The target is the chemoreceptor zinc-binding domain-containing protein from Persephonella sp.

Target sequence: MKNENEILNEIDIYISYHLICLNKLIKAFNGKTKPELTDCHSCPFGKKFNELKNINHLSAKIKTFINEIDNIHCDFHHVTYTASKEGLSWEKLEKLNKISDLLVLKLLKLKMIIKNSN

Starting nanobody, numbered sequentially along the chain: QVQLVESGGGLVQAGGSLRLSCAASRRLSDYYTMAWFRQAPGKEREFVAKIFWLTGSTTYGDSVKGRFTISRDKGKNTVYLQMDSLKPEDTAVYYCAAQDLLRVPSGSDPYQYWGQGTQVTVSS

In silico complex, binder last:
Amino acid sequence: MKNENEILNEIDIYISYHLICLNKLIKAFNGKTKPELTDCHSCPFGKKFNELKNINHLSAKIKTFINEIDNIHCDFHHVTYTASKEGLSWEKLEKLNKISDLLVLKLLKLKMIIKNSN
Amino acid sequence: QVQLVESGGGLVQAGGSLRLSCAASRRLSDYYTMAWFRQAPGKEREFVAKIFWLTGSTTYGDSVKGRFTISRDKGKNTVYLQMDSLKPEDTAVYYCAAQDLLRVPSGSDPYQYWGQGTQVTVSS
């Protein structure tokens, strides 16, 4: 119960980390700043979210959701890296936006799943 | 509803190769994961490989990593499994599965759609 409540309180922070990262990337690709490229587990989102993977008492359903979110987040980083090397195309921006939408939606659904699991 | 139809199974000698195909009945949204599983007689179903429809990112089971390659053709709504360096222990029925990532799983199994399976037999 205590660890689940901590997860609920932090999910909005995870969403915020991701949205701040996306905004910084958009600014960098518009020529305002250089993009910061990190490993997906070394960024602020990745560090915090990786701690969730170590919580052993979570249900298999919740663990599956956490692993899906982690994979989606790492895909975001891979596309960002590709865009930094090849240039940001409309195709890559659309892909980044779609990954971002899925990530936020999965985080909100994780919040619902945790809240309803008792 | 999505229907999945596997093809390409058969009998092959150890060390040989096969390519499996799985066609989806309709165009999949980018928010799907497609996967291959296998089941040998008397054993539990084993994860083989999966691919994220949007990015093409792949994940492999430990027993097949380095020998099997999953790929997709979005235009044909088809996922493939290239199986190289086949061993007798790869003998199984191979199943195609699909997950709509926007749905919440009803249990521990995230895949909503399954094919009927295709037999792969690897002889020594």
């Amino acid at each position: 119960m205590k660890n689940e409540n901590e997860i609920l309180n932090e999910i909005d922070i995870y969403i915020s980390y991701h949205l701040i990262c996306l905004n910084k990337l958009i600014k960098a690709f518009n020529g305002k700043t250089k993009p910061e490229l990190t490993d997906c587990h070394s960024c602020p989102f990745g560090k915090k979210f990786n701690e969730l993977k170590n919580i052993n008492h979570l249900s298999a359903k919740i663990k599956t959701f956490i692993n899906e979110i982690d994979n989606i987040h790492c895909d975001f980083h891979h596309v960002t890296y590709t865009a930094s090397k090849e240039g940001l195309s409309w195709e890559k921006l659309e892909k980044l936006n779609k990954i971002s939408d899925l990530l936020v939606l999965k985080l909100l659904k994780l919040k619902m799943i945790i809240k309803n699991s008792n | 509803q999505v229907q999945l139809v596997e093809s390409g199974g058969g009998l092959v000698q150890a060390g040989g190769s096969l390519r499996l195909s799985c066609a989806a009945s309709r165009r999949l949204s980018d928010y799907y994961t497609m996967a291959w599983f296998r089941q040998a007689p008397g054993k539990e179903r084993e994860f083989v490989a999966k691919i994220f429809w949007l990015t093409g990112s792949t994940t492999y089971g430990d027993s097949v990593k380095g020998r099997f390659t999953i790929s997709r053709d979005k235009g044909k709504n088809t996922v493939y499994l290239q199986m190289d360096s086949l061993k007798p222990e790869d003998t199984a029925v191979y199943y195609c599965a699909a997950q709509d990532l926007l749905r919440v799983p009803s249990g521990s199994d995230p895949y909503q759609y399954w094919g009927q399976g295709t037999q792969v037999t690897v002889s020594s």

All structures and binding effects here are computed predictions, not measurements.

## Mutant 1: L102Q and R103Q

With L102Q and R103Q in CDR3, the binder is predicted to hold the target less firmly. Gln102 keeps leucine's backbone hydrogen bond to target Lys109 and adds packing against target Leu105, while position 103 goes from no lasting contact to only glancing ones. Elsewhere, binder Tyr31 loses its hydrogen bond to the backbone of target Lys98. These small shifts do not clearly explain the decline.

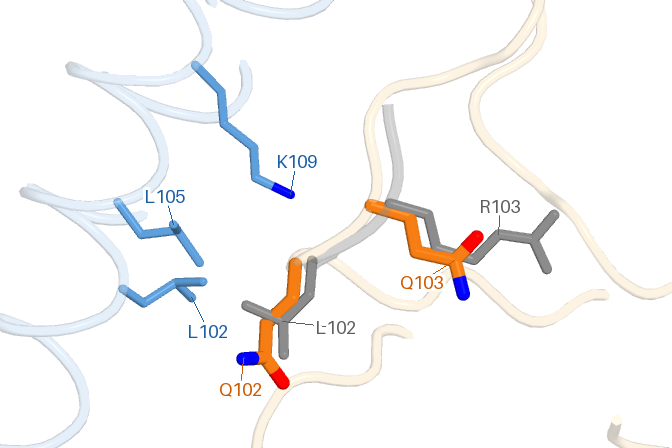
L102Q and R103Q near target Leu102, Leu105 and Lys109, with old side chains gray, new ones orange and target residues blue. Each close-up shows one of several predicted models, with close polar atoms joined by dashes; the discussion ignores those that don't recur across predictions.

## Mutant 2: L54F and L101F

L54F in CDR2 and L101F in CDR3 render the binder far less potent in predicted binding. Leu54 normally rests against target Lys95, Lys98 and Ile99, and Leu101 against target Leu102. The mutant cannot be placed reliably, perhaps because one or both sites cannot accommodate a ring.

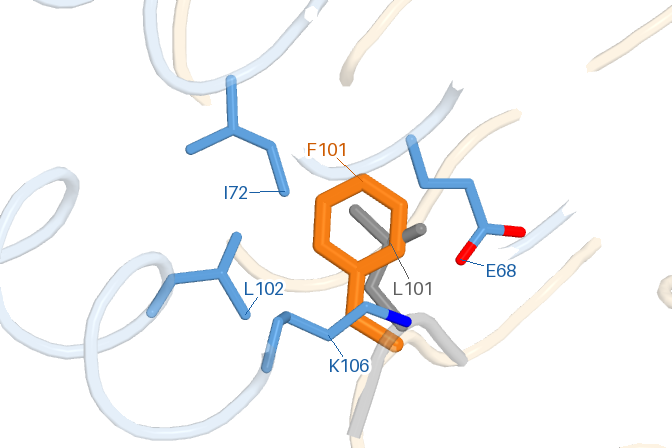
L101F laid onto the parent's pose, near target Glu68, Ile72, Leu102 and Lys106.

## Mutant 3: T55S and T59N

The complex bearing T55S and T59N, both in CDR2, is likely tighter than with the parent sequence. Ser55 keeps the hydrogen bond to target Asp75 but, lacking threonine's methyl group, no longer touches target Ile99. Neither residue at 59 makes a lasting contact. The binder may settle differently: among other shifts, its Arg103 gains a backbone hydrogen bond to target Lys106. Both substitutions are carried forward.

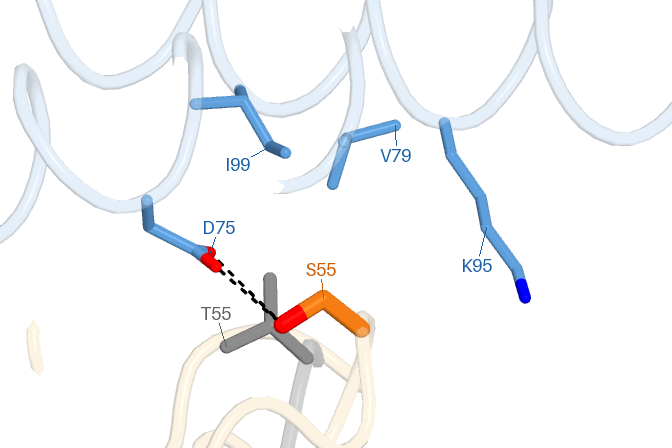
T55S beside target Asp75, Val79, Lys95 and Ile99.

## Mutant 4: S57Y and S106E

Here is what S57Y in CDR2 and S106E in CDR3 do: they raise predicted affinity. Ser57 hydrogen-bonds to target Asp75 and His78, whereas Tyr57 lies across both and reaches target Cys74. Binder position 106 only grazes target Lys61 either way, so the ring's broader packing is a plausible, though not isolated, cause. Both substitutions join the parent sequence.

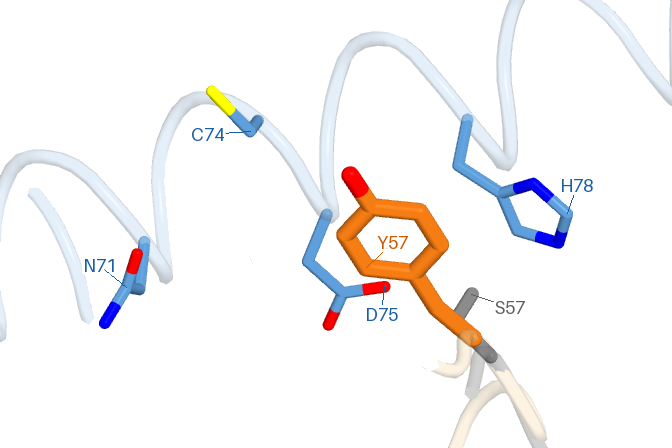
S57Y beside target Asn71, Cys74, Asp75 and His78.

## Mutant 5: P105D

P105D in CDR3 is a probable impairment. Proline sits against target Thr64 and Phe65, while aspartate merely brushes target Lys61. Binder Leu102 and Arg103 also lose their backbone hydrogen bonds, suggesting that proline both supplies a nonpolar surface and holds the loop in shape.

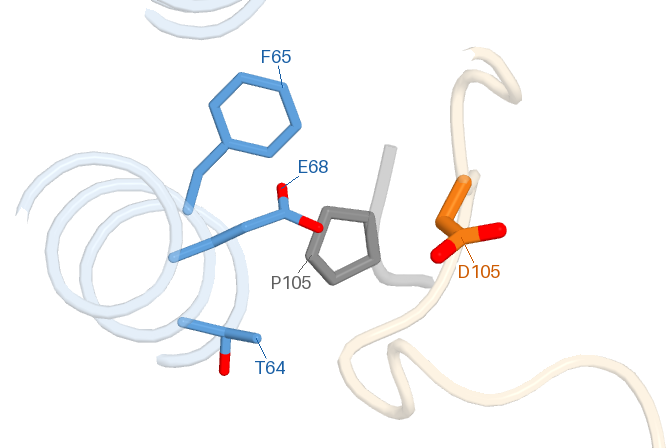
P105D near target Thr64, Phe65 and Glu68.

## Mutant 6: P105I and E106A

The interface with P105I and E106A is likely far worse than that of the parent sequence, and no dependable binding mode emerges. Since binder Glu106 hardly meets the target, the lost proline is the stronger suspect. Hydrophobicity alone may not replace its rigid ring.

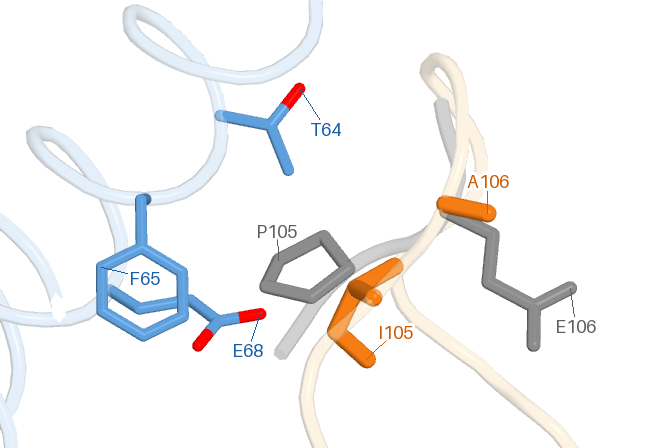
P105I and E106A near target Thr64, Phe65 and Glu68.

## Mutant 7: Y57F

With Y57F, the binder is expected to hold the target about as firmly. Phenylalanine covers the same target residues, Cys74, Asp75 and His78, so tyrosine's hydroxyl appears dispensable. The parent sequence keeps Tyr57.

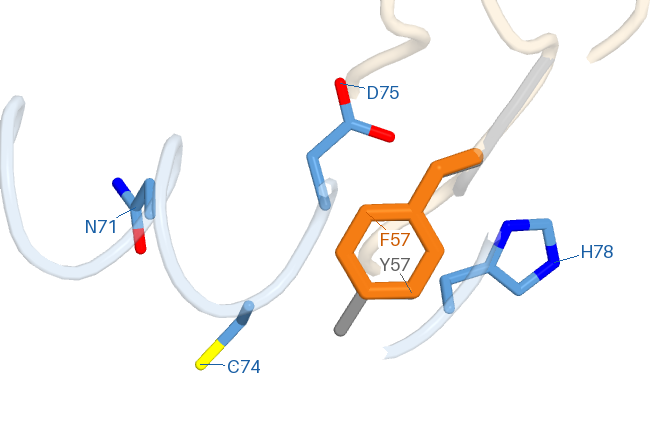
Y57F beside target Asn71, Cys74, Asp75 and His78.

## Mutant 8: Q99P and E106G

Q99P and E106G in CDR3 make modelled binding far weaker, leaving the binder's placement uncertain. Proline cannot reproduce the hydrogen bond from Gln99 to target Glu68. It also restricts the backbone while glycine loosens it, so either substitution could disturb the loop.

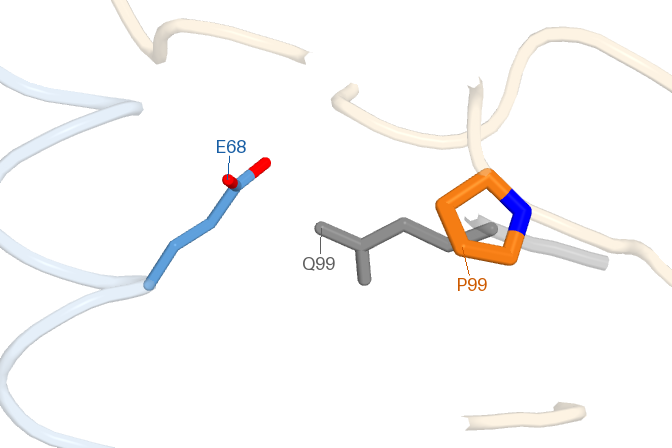
Q99P laid onto the parent's pose, near target Glu68.

## Mutant 9: F52L and G107P

The complex bearing F52L in CDR2 and G107P in CDR3 is likely much looser. Phe52 contacts target Asn71, Ile72 and Asp75, but leucine reaches only Asp75. Pro107 trades glycine's backbone hydrogen bond to target Thr64 for packing against target Ala60 and Lys61. Either loss could matter.

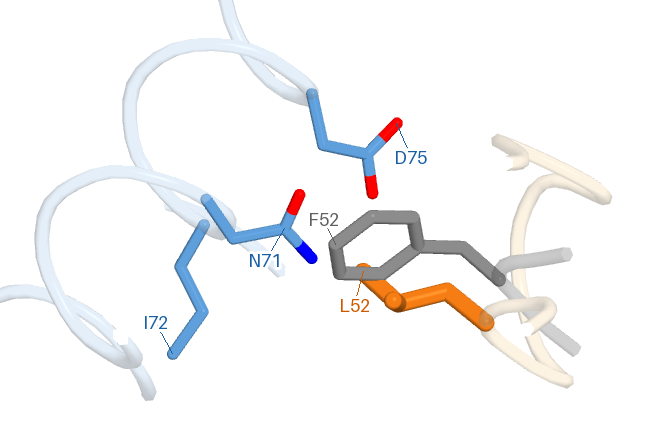
F52L beside target Asn71, Ile72 and Asp75.

## Mutant 10: L54R and G107T

Together, L54R and G107T sharply lower predicted affinity, and no trustworthy complex is found. Arg54 would bring positive charge to where leucine lies against target Lys95 and Lys98. Thr107 might also disfavor the backbone shape that lets glycine bond to target Thr64.

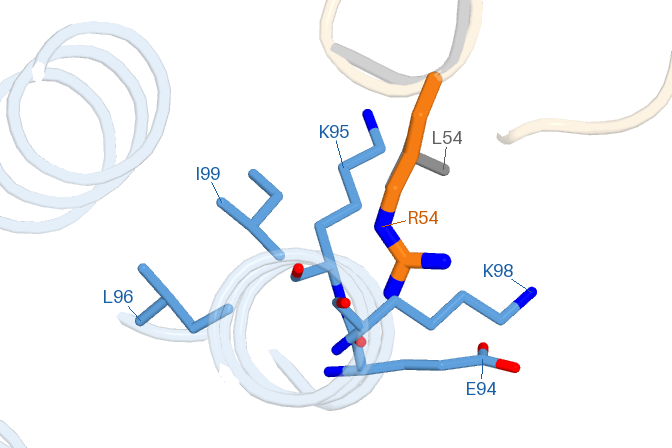
L54R laid onto the parent's pose, near target Lys95, Lys98 and Ile99.

## Mutant 11: L101T

L101T is a probable large impairment. The backbone hydrogen bond to target Lys106 survives, but the shorter, more polar threonine loses contact with target Leu102. As the only substitution, it points to this leucine pair as an important hydrophobic anchor.

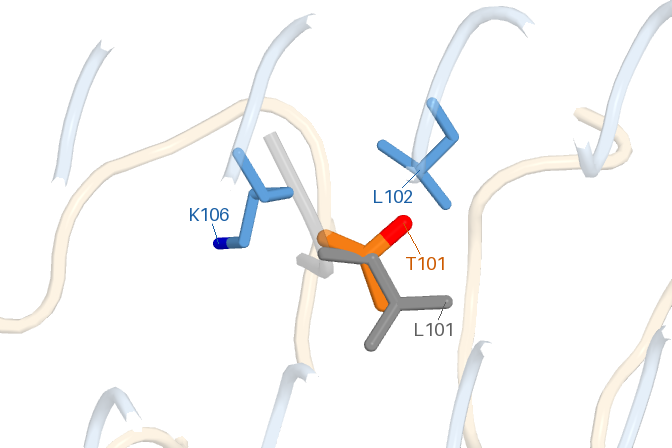
L101T beside target Leu102 and Lys106.

## Mutant 12: Y57S and N59T

With the reversions Y57S and N59T, the interface is likely worse than that of the parent sequence. Ser57 regains a hydrogen bond to target Asp75 and still touches target His78, but the ring's wider coverage is gone. Binder Val104 also leaves target Phe65. Position 59 remains without a stable partner, so lost packing seems the likelier cause.

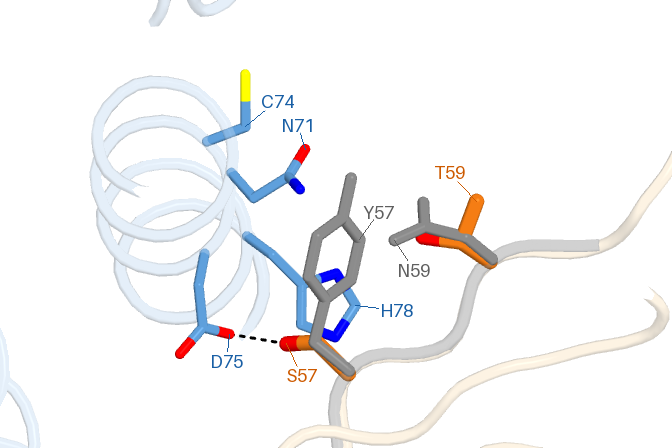
Y57S and N59T near target Asn71, Cys74, Asp75 and His78.

## Mutant 13: Y57Q and P105S

With Y57Q and P105S, the binder is predicted to hold the target far less firmly, with no well-defined orientation. Polar side chains replace two packing rings, one over target Cys74, Asp75 and His78, the other against target Thr64 and Phe65. Their separate costs are unknown.

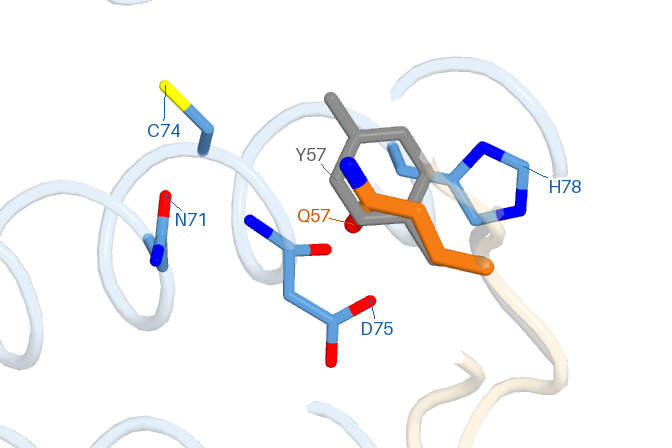
Y57Q near target Asn71, Cys74, Asp75 and His78.

## Mutant 14: Y31F and L54F

Y31F in CDR1 and L54F render the binder much less potent in modelled binding. Tyr31 normally leans on target Lys98 and Leu102, next to the patch that binder Leu54 covers, but the mutant's contacts cannot be assigned. Both mutants containing L54F fare badly, which casts suspicion on that bulkier residue without isolating it.

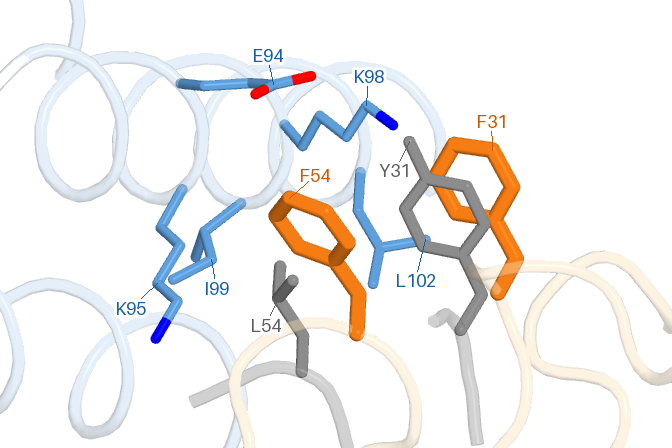
L54F and Y31F near target Lys95, Lys98, Ile99 and Leu102.

## Mutant 15: F52N

The complex bearing F52N is likely looser than with the parent sequence. Asparagine gains a hydrogen bond to target Asp75 but gives up packing against target Asn71 and Ile72. A neutral hydrogen bond apparently does not repay the lost surface.

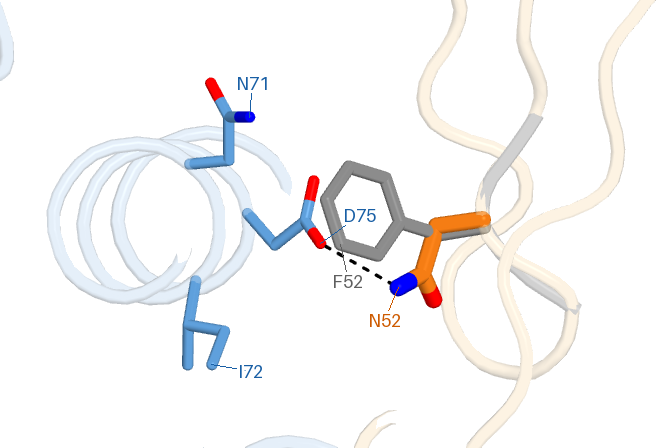
F52N beside target Asn71, Ile72 and Asp75.

## Mutant 16: F52L and Y57V

F52L and Y57V greatly lower computed affinity, and the binder finds no convincing position. Both aromatic rings around target Asp75 give way to smaller aliphatic groups, which probably cover too little of the target helix.

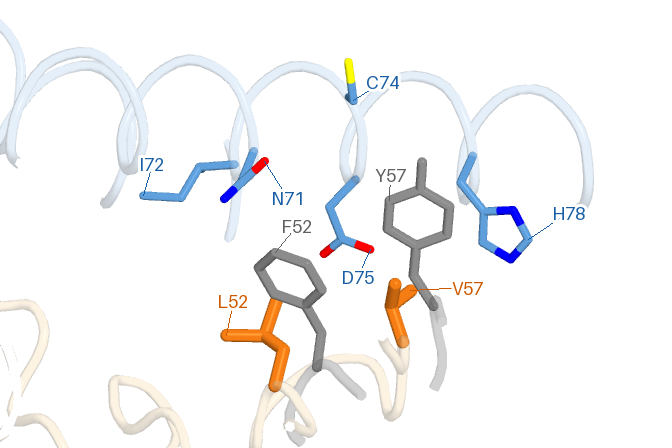
Y57V and F52L near target Asn71, Ile72, Cys74, Asp75 and His78.

## Mutant 17: F52R

F52R is a probable improvement. Like asparagine, arginine gives up packing against target Asn71 and Ile72, but it forms a salt bridge with target Asp75 while lying against it. Binder Asn59 gains a hydrogen bond to target Asn71, although binder Tyr31 slips off target Lys98. Charge pairing seems to compensate where a neutral bond does not, and F52R is carried forward.

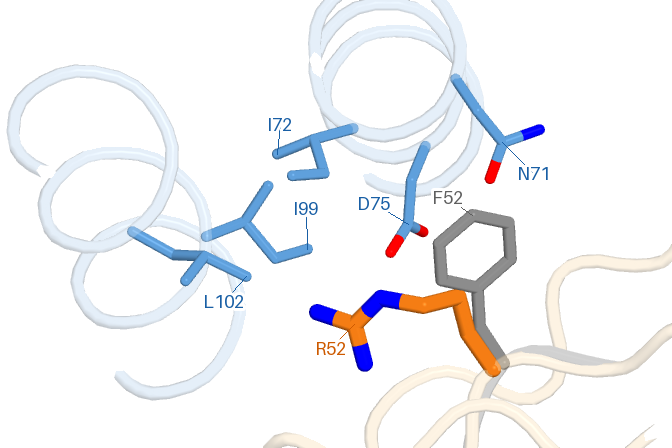
F52R near target Asn71, Ile72, Asp75, Ile99 and Leu102.

## Mutant 18: R52H and L102D

The interface with R52H and L102D is likely far worse than that of the parent sequence, and its geometry is unresolved. Histidine, shorter and mostly neutral, probably cannot keep the salt bridge to target Asp75. Binder Leu102 bonds to target Lys109 through its backbone, so the contacts leave aspartate's role unclear.

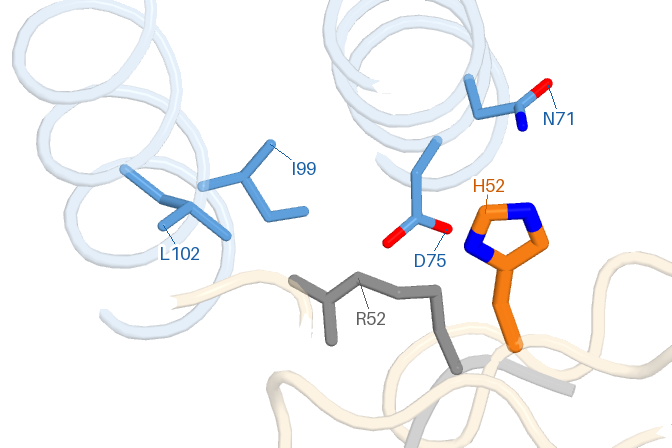
R52H near target Asn71, Asp75, Ile99 and Leu102.

## What the target wants

The best design carries F52R, T55S, S57Y, T59N and S106E. Its interface is modelled with confidence, and it is predicted to bind far better than the starting nanobody.

Final sequence: QVQLVESGGGLVQAGGSLRLSCAASRRLSDYYTMAWFRQAPGKEREFVAKIRWLSGYTNYGDSVKGRFTISRDKGKNTVYLQMDSLKPEDTAVYYCAAQDLLRVPEGSDPYQYWGQGTQVTVSS

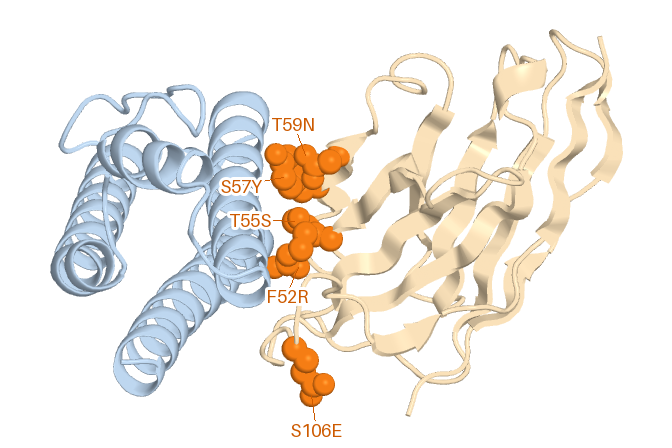
The final complex, with the target pale blue, the binder pale orange and the substituted side chains as orange spheres.

The predictions favor a CDR2 built around target Asp75: arginine at 52 to pair with its charge, a small hydroxyl side chain at 55 to hydrogen-bond to it, and tyrosine or phenylalanine at 57 to cover it along with target Cys74 and His78. Binder Asn59 adds a hydrogen bond to target Asn71.

In CDR3, they favor leucine at 101 against target Leu102 and proline at 105 against target Thr64 and Phe65. Less directly, paired substitutions support keeping binder Gln99 and Gly107 for their hydrogen bonds, and Leu54 in CDR2 for its packing.

They argue against bulk or positive charge at binder position 54, smaller neutral residues at 52 and 57, short polar residues at 101 and 105, and new prolines at 99 or 107.